Target, the ribosome assembly RNA-binding protein YhbY from Gemmatimonadota: MTTSPTTGKERAQLRAEANRLTATVHVGHQGADDSAVRSLDDVLRTQELVKVSLSKNAETNPKELARQLAVSTRSEVVQVIGRTATFYRHNPKLKRKDGVRPRV

Starting binder, a nanobody, numbered sequentially rather than by an antibody scheme: EVQLVESGGGLVQAGGSLRLSCAASGFTISDANSTWYRQAPGKEREWVAAINDAGAAAYADSVKGRFTISRDNSKNTVYLQMNSLKPEDTAVYYCNVFKIASDGRTLGYWGQGTQVTVSS

A model of the two together, with the target as the first chain:
């Protein structure tokens, strides 16, 4: 299944919203294993925008790890800052007023 | 019972090619996320390439342009075509598969690995 790409304006809005998020998923030193993918997918089912903390002990650098997780969860990387990464996945089953902003 | 069997490894000279296979039984590959990892002696396991159920693929920078991940749903098998091999590619290669299940359960499985040795 595919979704329409986000626009540059939409991505800027997502990055602004990401700055307000607290990381709710933690990825351990083993990186993008099935446990990490499961955890991220679970949250993405109820929230379109999810911030993830990445273990300082993971060998894979944060940008590469984020790319691995995005492919594995069918999501987009919104930004990577330090040891955090924020992911967006559209969920048409979620109720929201404006259609493009994540809701909880 | 789920089984993943990697094959296609071996000894090859630098510049050569190998195709690794990960054949699954008891598990359907076509709706799963499949990843190849590798681990050289004394090093941590390294993510190499992945393909998701939608067919989107990603590669580690060290292998882009040389390796291609693919799958054949009719054979329930994931492949890693490795071209222009270098001694640095020497490692045990592991297949990992998992699904994002509709009931919230995600199951992941690992193969036992296949050795790739690239001689200079």
């Amino acid at each position: 299944m595919t979704t329409s790409p986000t626009t540059g304006k939409e991505r800027a809005q997502l990055r602004a919203e990401a700055n307000r998020l607290t990381a709710t998923v933690h990825v351990g030193h083993q990186g993008a294993d099935d446990s990490a993918v499961r955890s991220l997918d679970d949250v993405l089912r109820t929230q379109e925008l999810v911030k993830v903390s990445l273990s300082k002990n993971a060998e894979t650098n944060p940008k590469e790890l984020a790319r691995q997780l995005a492919v594995s969860t069918r999501s987009e990387v919104v930004q990577v800052i330090g040891r955090t990464a924020t992911f967006y996945r559209h969920n048409p089953k979620l109720k929201r007023k404006d259609g493009v902003r994540p809701r909880v | 019972e789920v089984q993943l069997v990697e094959s296609g490894g071996g000894l090859v000279q630098a510049g050569g090619s190998l195709r690794l296979s990960c054949a699954a039984s008891g598990f359907t590959i076509s709706d799963a996320n499949s990843t190849w990892y590798r681990q050289a002696p004394g090093k941590e396991r390294e993510w190499v390439a992945a393909i998701n159920d939608a067919g989107a693929a990603a590669y580690a920078d060290s292998v882009k342009g040389r390796f291609t991940i693919s799958r054949d749903n009719s054979k329930n098998t994931v492949y890693l075509q490795m071209n222009s091999l270098k001694p640095e590619d020497t490692a045990v290669y592991y297949c990992n598969v998992f699904k994002i299940a509709s009931d919230g359960r995600t199951l992941g499985y690992w193969g036992q690995g296949t050795q790739v040795t690239v001689s200079s």

The site was largely helical. Binder CDR1 and CDR2 met target V71, S72 and R74, while CDR3 covered target D34, V37, R38 and D41. In the binder framework, W47 rested against target Q68 and D61 formed a salt bridge with target R67. All structures and binding outcomes were computed, not measured. Each mutant was built on the working design, the best binder so far, and compared with it.

The first mutant carried N to P at position 52, A to V at 58 and Y to R at 59, all in CDR2. N52 had hydrogen-bonded to the backbone of target V71, A58 had rested against V71, and Y59 had grazed target R67. In the prediction, the change seemed to hurt greatly. No reliable binding pose emerged. Proline cannot donate a hydrogen bond, which may have contributed.

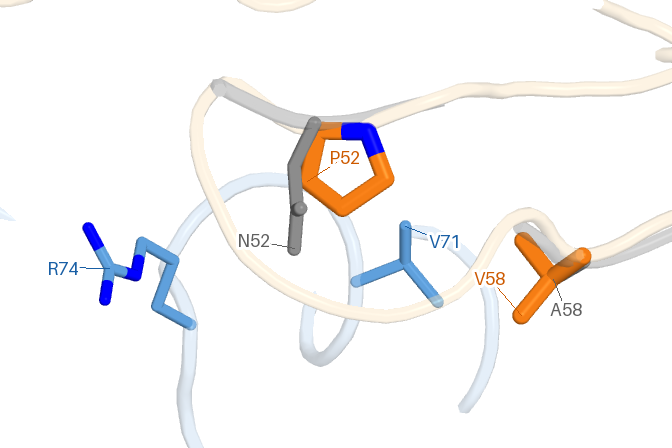
Replacements at binder positions 52 and 58 on the earlier pose, with old side chains gray, new ones orange, and target V71 and R74 blue. Each close-up shows one of several predicted models, with close polar atoms joined by dashes; a bond that most other predictions lack is treated as absent in the text.

The next combined N to Y at position 33 in CDR1, N to S at 52, Y to W at 59 and S to A at 102 in CDR3. N33 and N52 had hydrogen-bonded to the target backbone at S72 and V71; Y59 and S102 had brushed target R67 and R45. The call was that predicted binding fell sharply. The pose was uncertain, possibly because both bonding amides were gone.

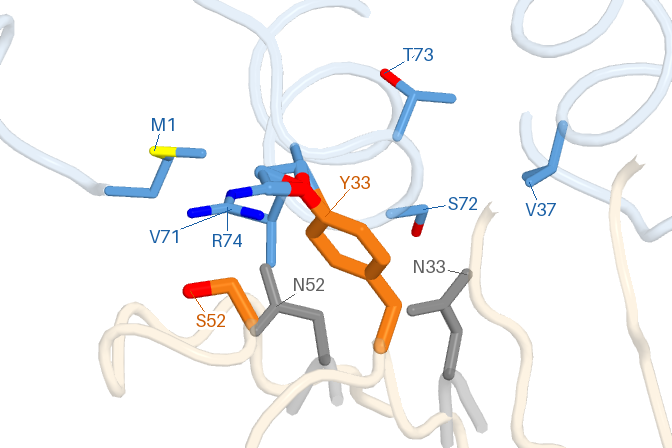
Replacements at binder positions 33 and 52, with target V71, S72 and R74.

Another mutant had N to L at position 52, A to P at 58, Y to S at 59 and L to M at 107. The CDR2 residues had contacted target V71 and R67, while L107 in CDR3 had no steady partner. The computed call: far worse. The binder could not be placed reliably. Leucine lacks asparagine's polar amide, and proline may have distorted the strand.

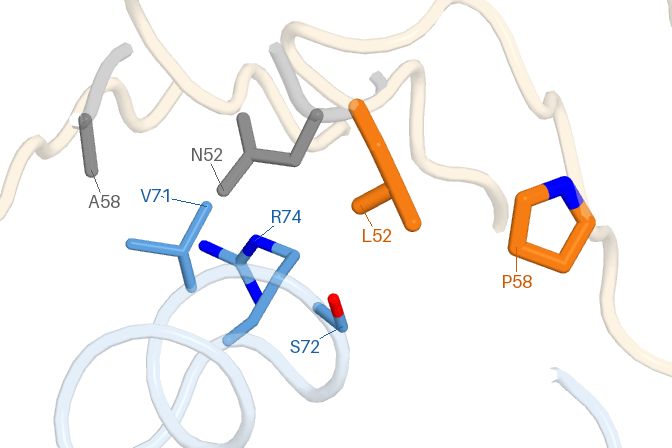
Replacements at binder positions 52 and 58, with target V71, S72 and R74.

N to D at position 52 was tried with A to D at 54, G to Q at 104 and G to R at 108. Apart from the bond between N52 and target V71, the old contacts were faint: A54 with target M1 and R74, G104 with target D42 and R45, and G108 with target D34. The change seemed to hurt modelled binding badly, leaving no dependable pose. Aspartate's inability to donate to a backbone carbonyl was one possible cause.

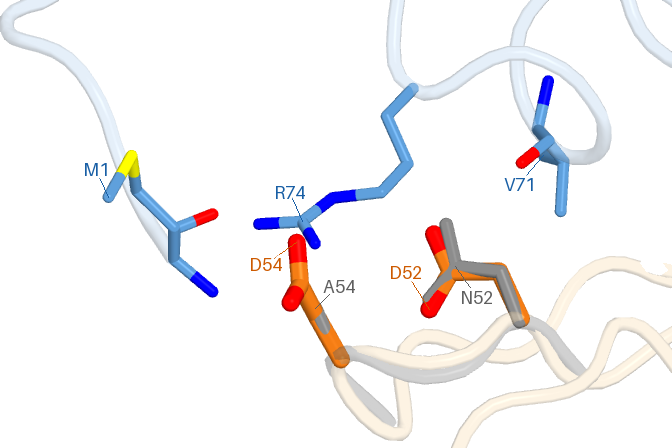
Replacements at binder positions 52 and 54, overlaid near target M1, V71 and R74.

N to G at position 52 came with three CDR3 replacements: F to I at 98, T to S at 106 and G to E at 108. N52 had held target V71, F98 had covered target D34 and V37, T106 had met target R38, and G108 had skimmed D34. Here the call was that predicted binding went down. The pose was unresolved; the smaller side chains probably offered less contact surface.

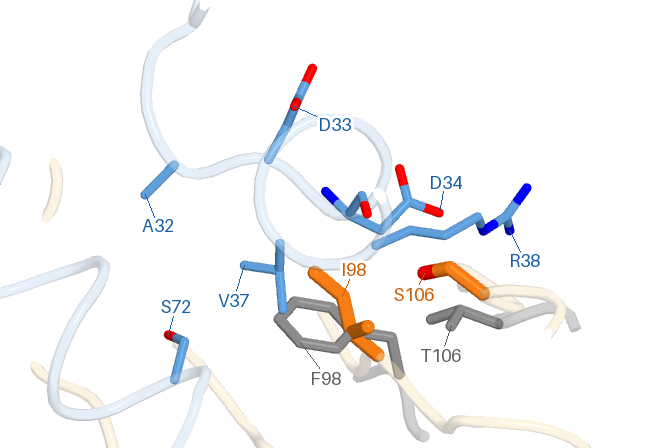
Replacements at binder positions 98 and 106, overlaid near target D34, V37 and R38.

The following mutant carried N to L at position 33, D to V at 53 and G to Y at 108. N33 had bonded to target S72, D53 in CDR2 had formed a salt bridge with target R74, and G108 had bordered target D34. The computed call: much worse. No trustworthy complex resulted, and the loss of the charge facing R74 was a plausible factor.

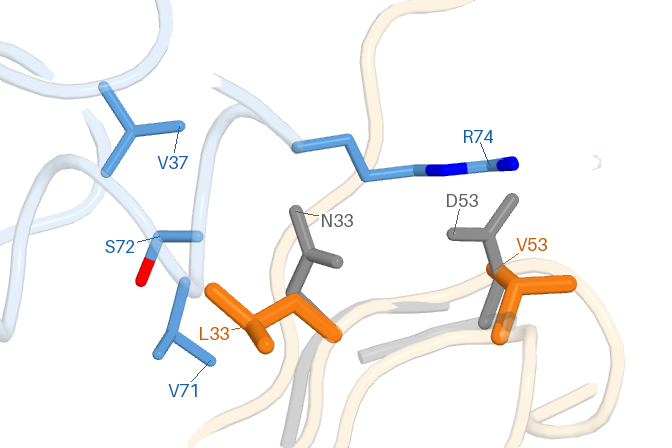
Replacements at binder positions 33 and 53, overlaid near target S72 and R74.

N to G at position 33 was combined with I to V at 100 and G to P at 104. N33 had engaged target S72, I100 had leaned on target D41, and G104 had grazed target D42 and R45. The change seemed to hurt predicted binding severely. The binder found no clear placement, perhaps because two side chains were trimmed while proline restricted CDR3.

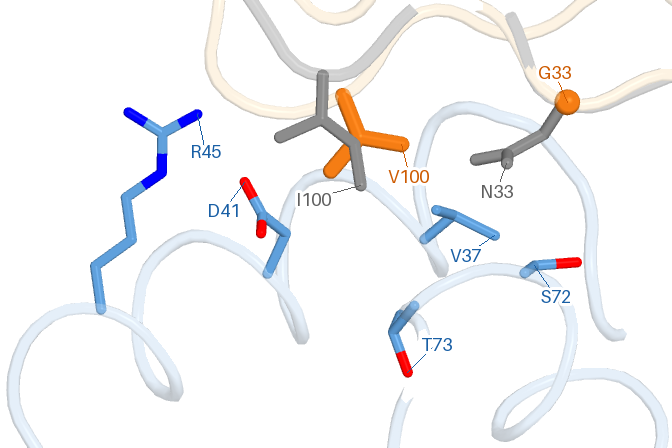
Replacements at binder positions 33 and 100, overlaid near target D41 and S72.

Three aromatic residues were then introduced: N to H at position 33, N to Y at 52 and I to Y at 100. The old residues had contacted target S72, V71 and D41, respectively. The call was a steep drop in expected binding. The pose was unreliable, and the rings may have crowded the interface.

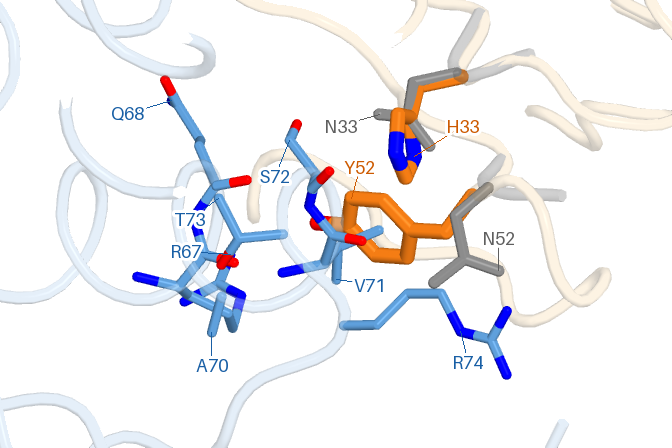
Replacements at binder positions 33 and 52, overlaid near target V71, S72 and R74.

A related mutant had only N to H at position 33 and I to Y at 100, opposite target S72 and D41. The computed call: far worse. Again no firm pose emerged, so this pair was damaging even with binder N52 intact, although the two effects could not be separated.

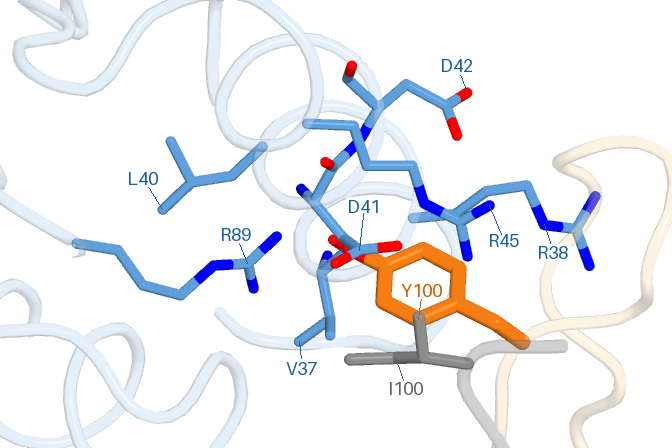
I to Y at binder position 100, overlaid near target R38, D41 and R45.

Next came A to L at position 54 and F to R at 98. A54 had only brushed target M1 and R74, whereas F98 had lain against target D34 and V37. The change seemed to help predicted binding greatly. L54 now rested against R74 and R98 formed a salt bridge with D34, though binder A58 lost its packing with target V71. Arginine probably suited the acidic D34 better than a phenyl ring, and leucine offered more surface to R74, but neither was tested alone. This became the working design.

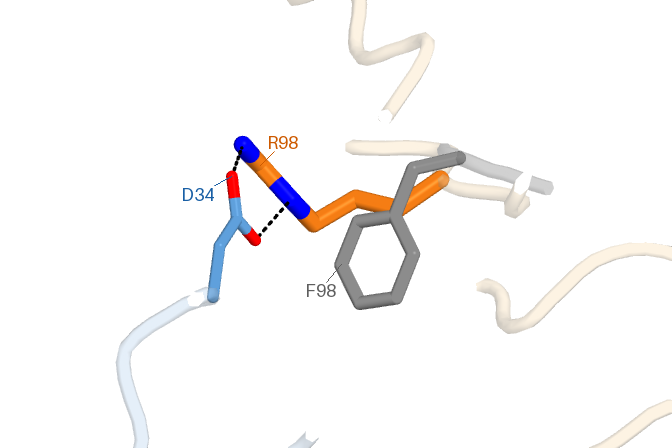
F to R at binder position 98 beside target D34, with the old binder overlaid on the new pose.

On that background, a mutant carried A to S at position 50, D to G at 53, Y to M at 59 and R to S at 98. A50 had skimmed target V71, the Y59 backbone had bonded to target R67, and D53 and R98 had paired with target R74 and D34. The call was that predicted binding fell sharply. No credible pose remained, likely because both salt bridges were removed.

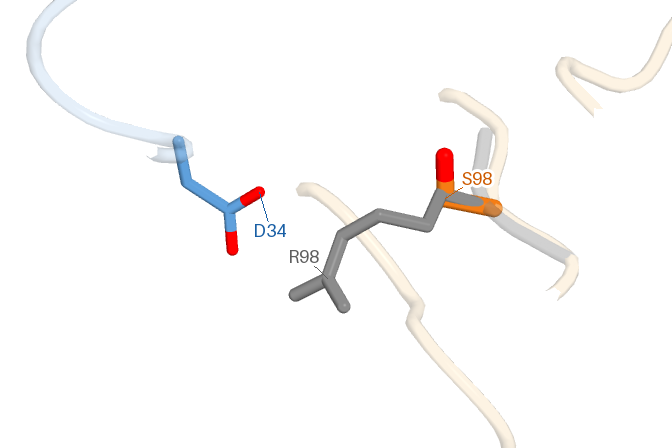
R to S at binder position 98, overlaid near target D34.

D to V at position 53 was paired with I to Q at 100. D53 had lain along target R74 in a salt bridge, and I100 had lightly touched target R38. The computed call: much worse. The placement was uncertain. Every mutant lacking D53 had fared badly, suggesting that its charge mattered, though each had other replacements.

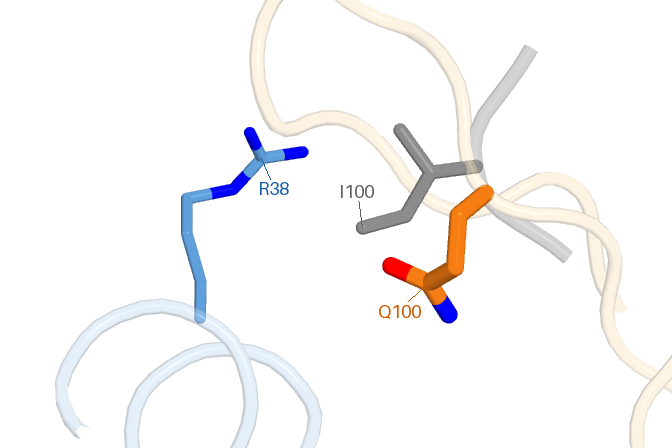
I to Q at binder position 100, overlaid near target R38.

Another mutant had N to M at position 33, Y to F at 59, R to L at 105 and T to I at 106. In the working design, N33 only grazed target V71 and S72, Y59 bonded to target R67, R105 brushed target R38, and T106 met target D34. The change seemed to do essentially nothing to modelled binding. M33 settled against V71 and S72, binder A58 regained V71, and the other replaced positions kept their contacts. The contacts did not explain why added packing brought no gain.

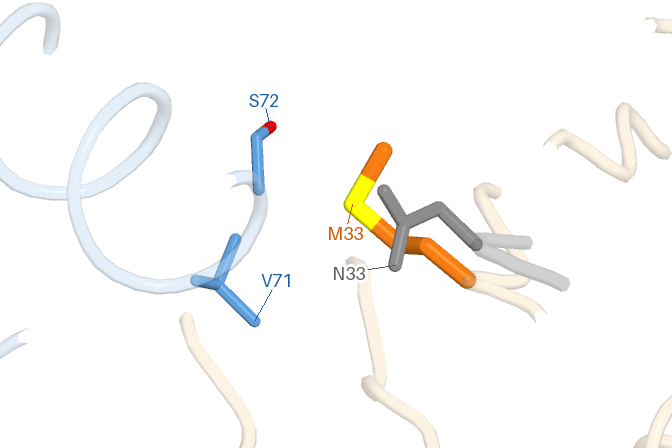
N to M at binder position 33, with target V71 and S72.

N to W at position 33 came with I to V at 51, N to I at 52 and A to W at 58. N33 and I51 had bordered target V71, N52 had bonded to its backbone, and A58 had rested on target R67. The call was a large fall in predicted binding. The pose was unresolved, possibly reflecting two bulky tryptophans and the missing amide at 52.

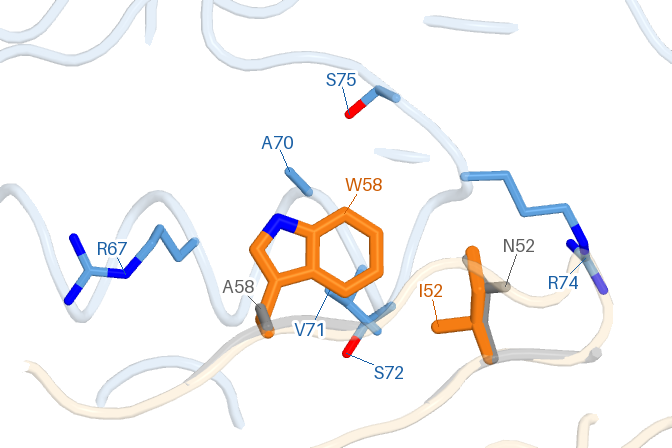
Replacements at binder positions 52 and 58, overlaid near target R67, V71 and R74.

A mutant confined to CDR2 carried I to L at position 51 and N to F at 52. Both had faced target V71, I51 loosely and N52 through its hydrogen bond. The computed call: far worse. No dependable pose emerged. As the replacement at 51 was conservative, losing N52 was the likelier cause.

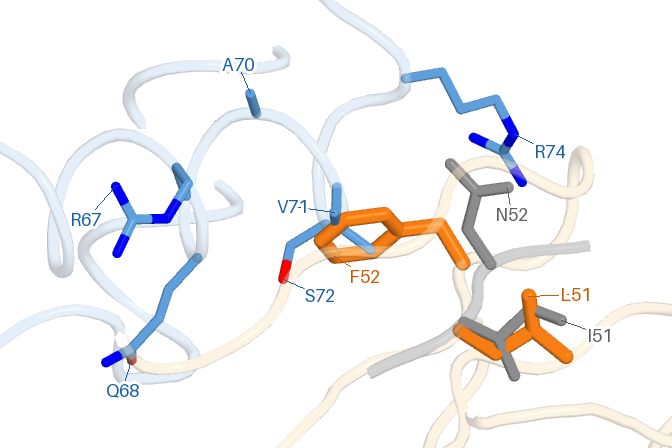
Replacements at binder positions 51 and 52, overlaid near target V71, S72 and R74.

The next had N to F at position 33, I to A at 51, Y to T at 59 and R to L at 105. The Y59 backbone had bonded to target R67; the others had made light contacts with target V71, S72 or R38. The change seemed to hurt expected binding. F33 lay against target S72 and R74, but T59 lost the bond and binder T106 lost its packing with target D34. These losses may have outweighed both the new contacts and the separation of binder E44 from the like-charged target E59.

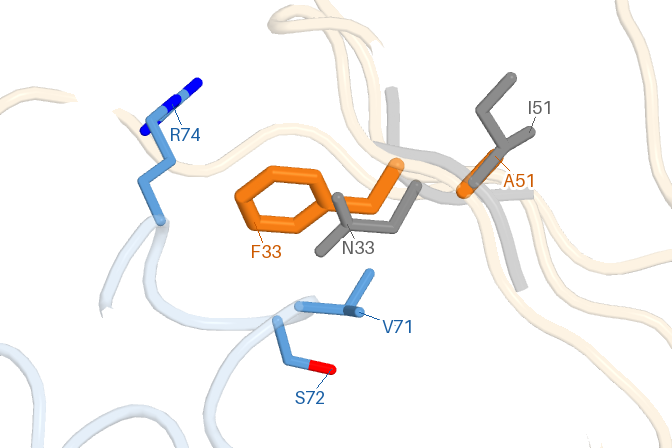
Replacements at binder positions 33 and 51, with target V71, S72 and R74.

L to F at position 54 was combined with A to S at 57, Y to D at 59 and G to S at 104. L54 had leaned on target R74, A57 had grazed target V71, and the Y59 and G104 backbones had bonded to target R67 and R38. The call was that predicted binding dropped steeply. F54 still met R74, but both bonds disappeared, as did one from the binder D61 backbone to target E64. Those losses probably drove the result.

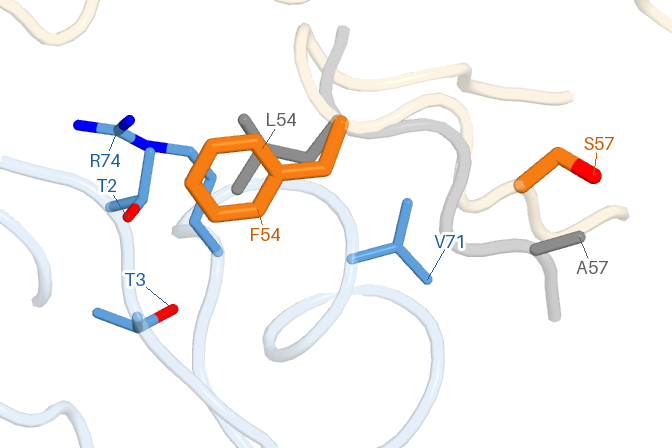
Replacements at binder positions 54 and 57, with target V71 and R74.

A further mutant carried N to V at position 33, A to L at 101 and T to L at 106. N33 had skimmed target V71 and S72, A101 had no steady partner, and T106 had met target D34. The computed call: better. V33 fitted against S72, L101 just reached target R45, and L106 kept the D34 contact. Added nonpolar surface may have improved the fit, though similar replacements at 33 and 106 had appeared in a neutral mutant. All three entered the working design.

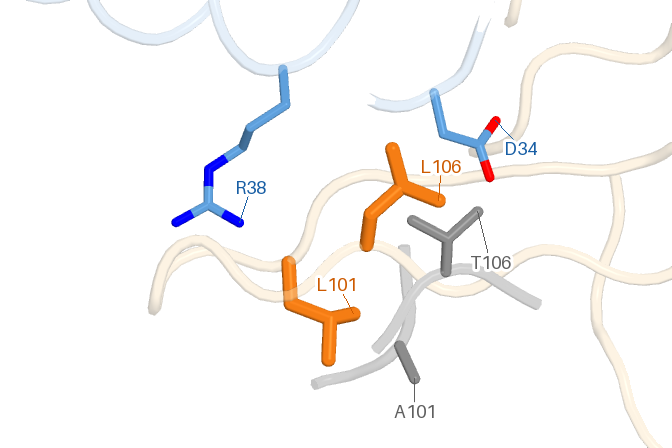
Replacements at binder positions 101 and 106, with target D34 and R38.

S to K at position 30 and S to A at 34, in CDR1, were tried with S to G at 102 and G to S at 108, in CDR3. Of these, only S102 had touched the target, faintly at R45. The change seemed to help predicted binding. The G102 backbone hydrogen-bonded to R45, S108 bonded to target D34, and binder L106 gained packing with target V37; K30 and A34 made no steady contact. Glycine may have let the loop adjust, while serine supplied a hydroxyl suited to a carboxylate. All four were kept.

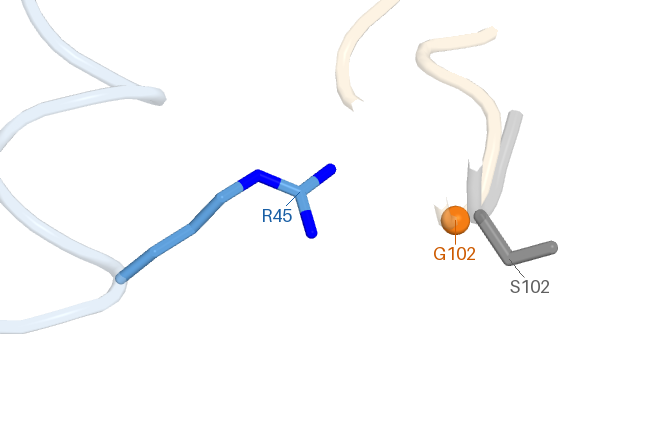
S to G at binder position 102, with target R45.

This mutant was the best design overall, predicted to bind far better than the starting nanobody: EVQLVESGGGLVQAGGSLRLSCAASGFTIKDAVATWYRQAPGKEREWVAAINDLGAAAYADSVKGRFTISRDNSKNTVYLQMNSLKPEDTAVYYCNVRKILGDGRLLSYWGQGTQVTVSS

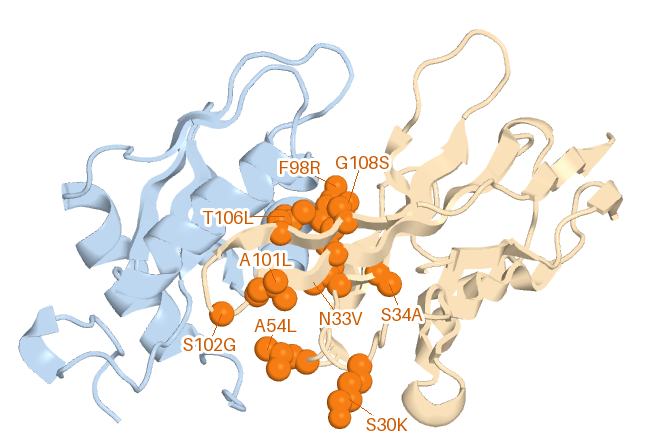
The final complex, with the target pale blue, the binder pale orange and the side chains that differ from the start as orange spheres.

Overall, the predictions favored complementary charges on both parts of the site: binder D53 against target R74, and binder R98, supported by the hydroxyl of S108, against target D34. They also favored asparagine at binder position 52, bonded to the backbone of target V71. Aliphatic side chains surrounded these polar contacts, with V33 on target S72, L54 on target R74, I100 on target D41, and L106 across target D34, V37 and R38. Small alanines at 50 and 58 met target V71 and R67.

The preferred design also used its backbone, bonding from Y59 and D61 to target R67 and E64, and from L101, G102 and G104 to target R45 and R38. Framework Y37 and W47 engaged target Q68. The predictions disfavored mutants that replaced N52, removed the charges at 53 or 98, placed aromatic rings at 33 or 100, or lost backbone bonds. Because replacements always came in groups, these preferences for individual positions remained inferences.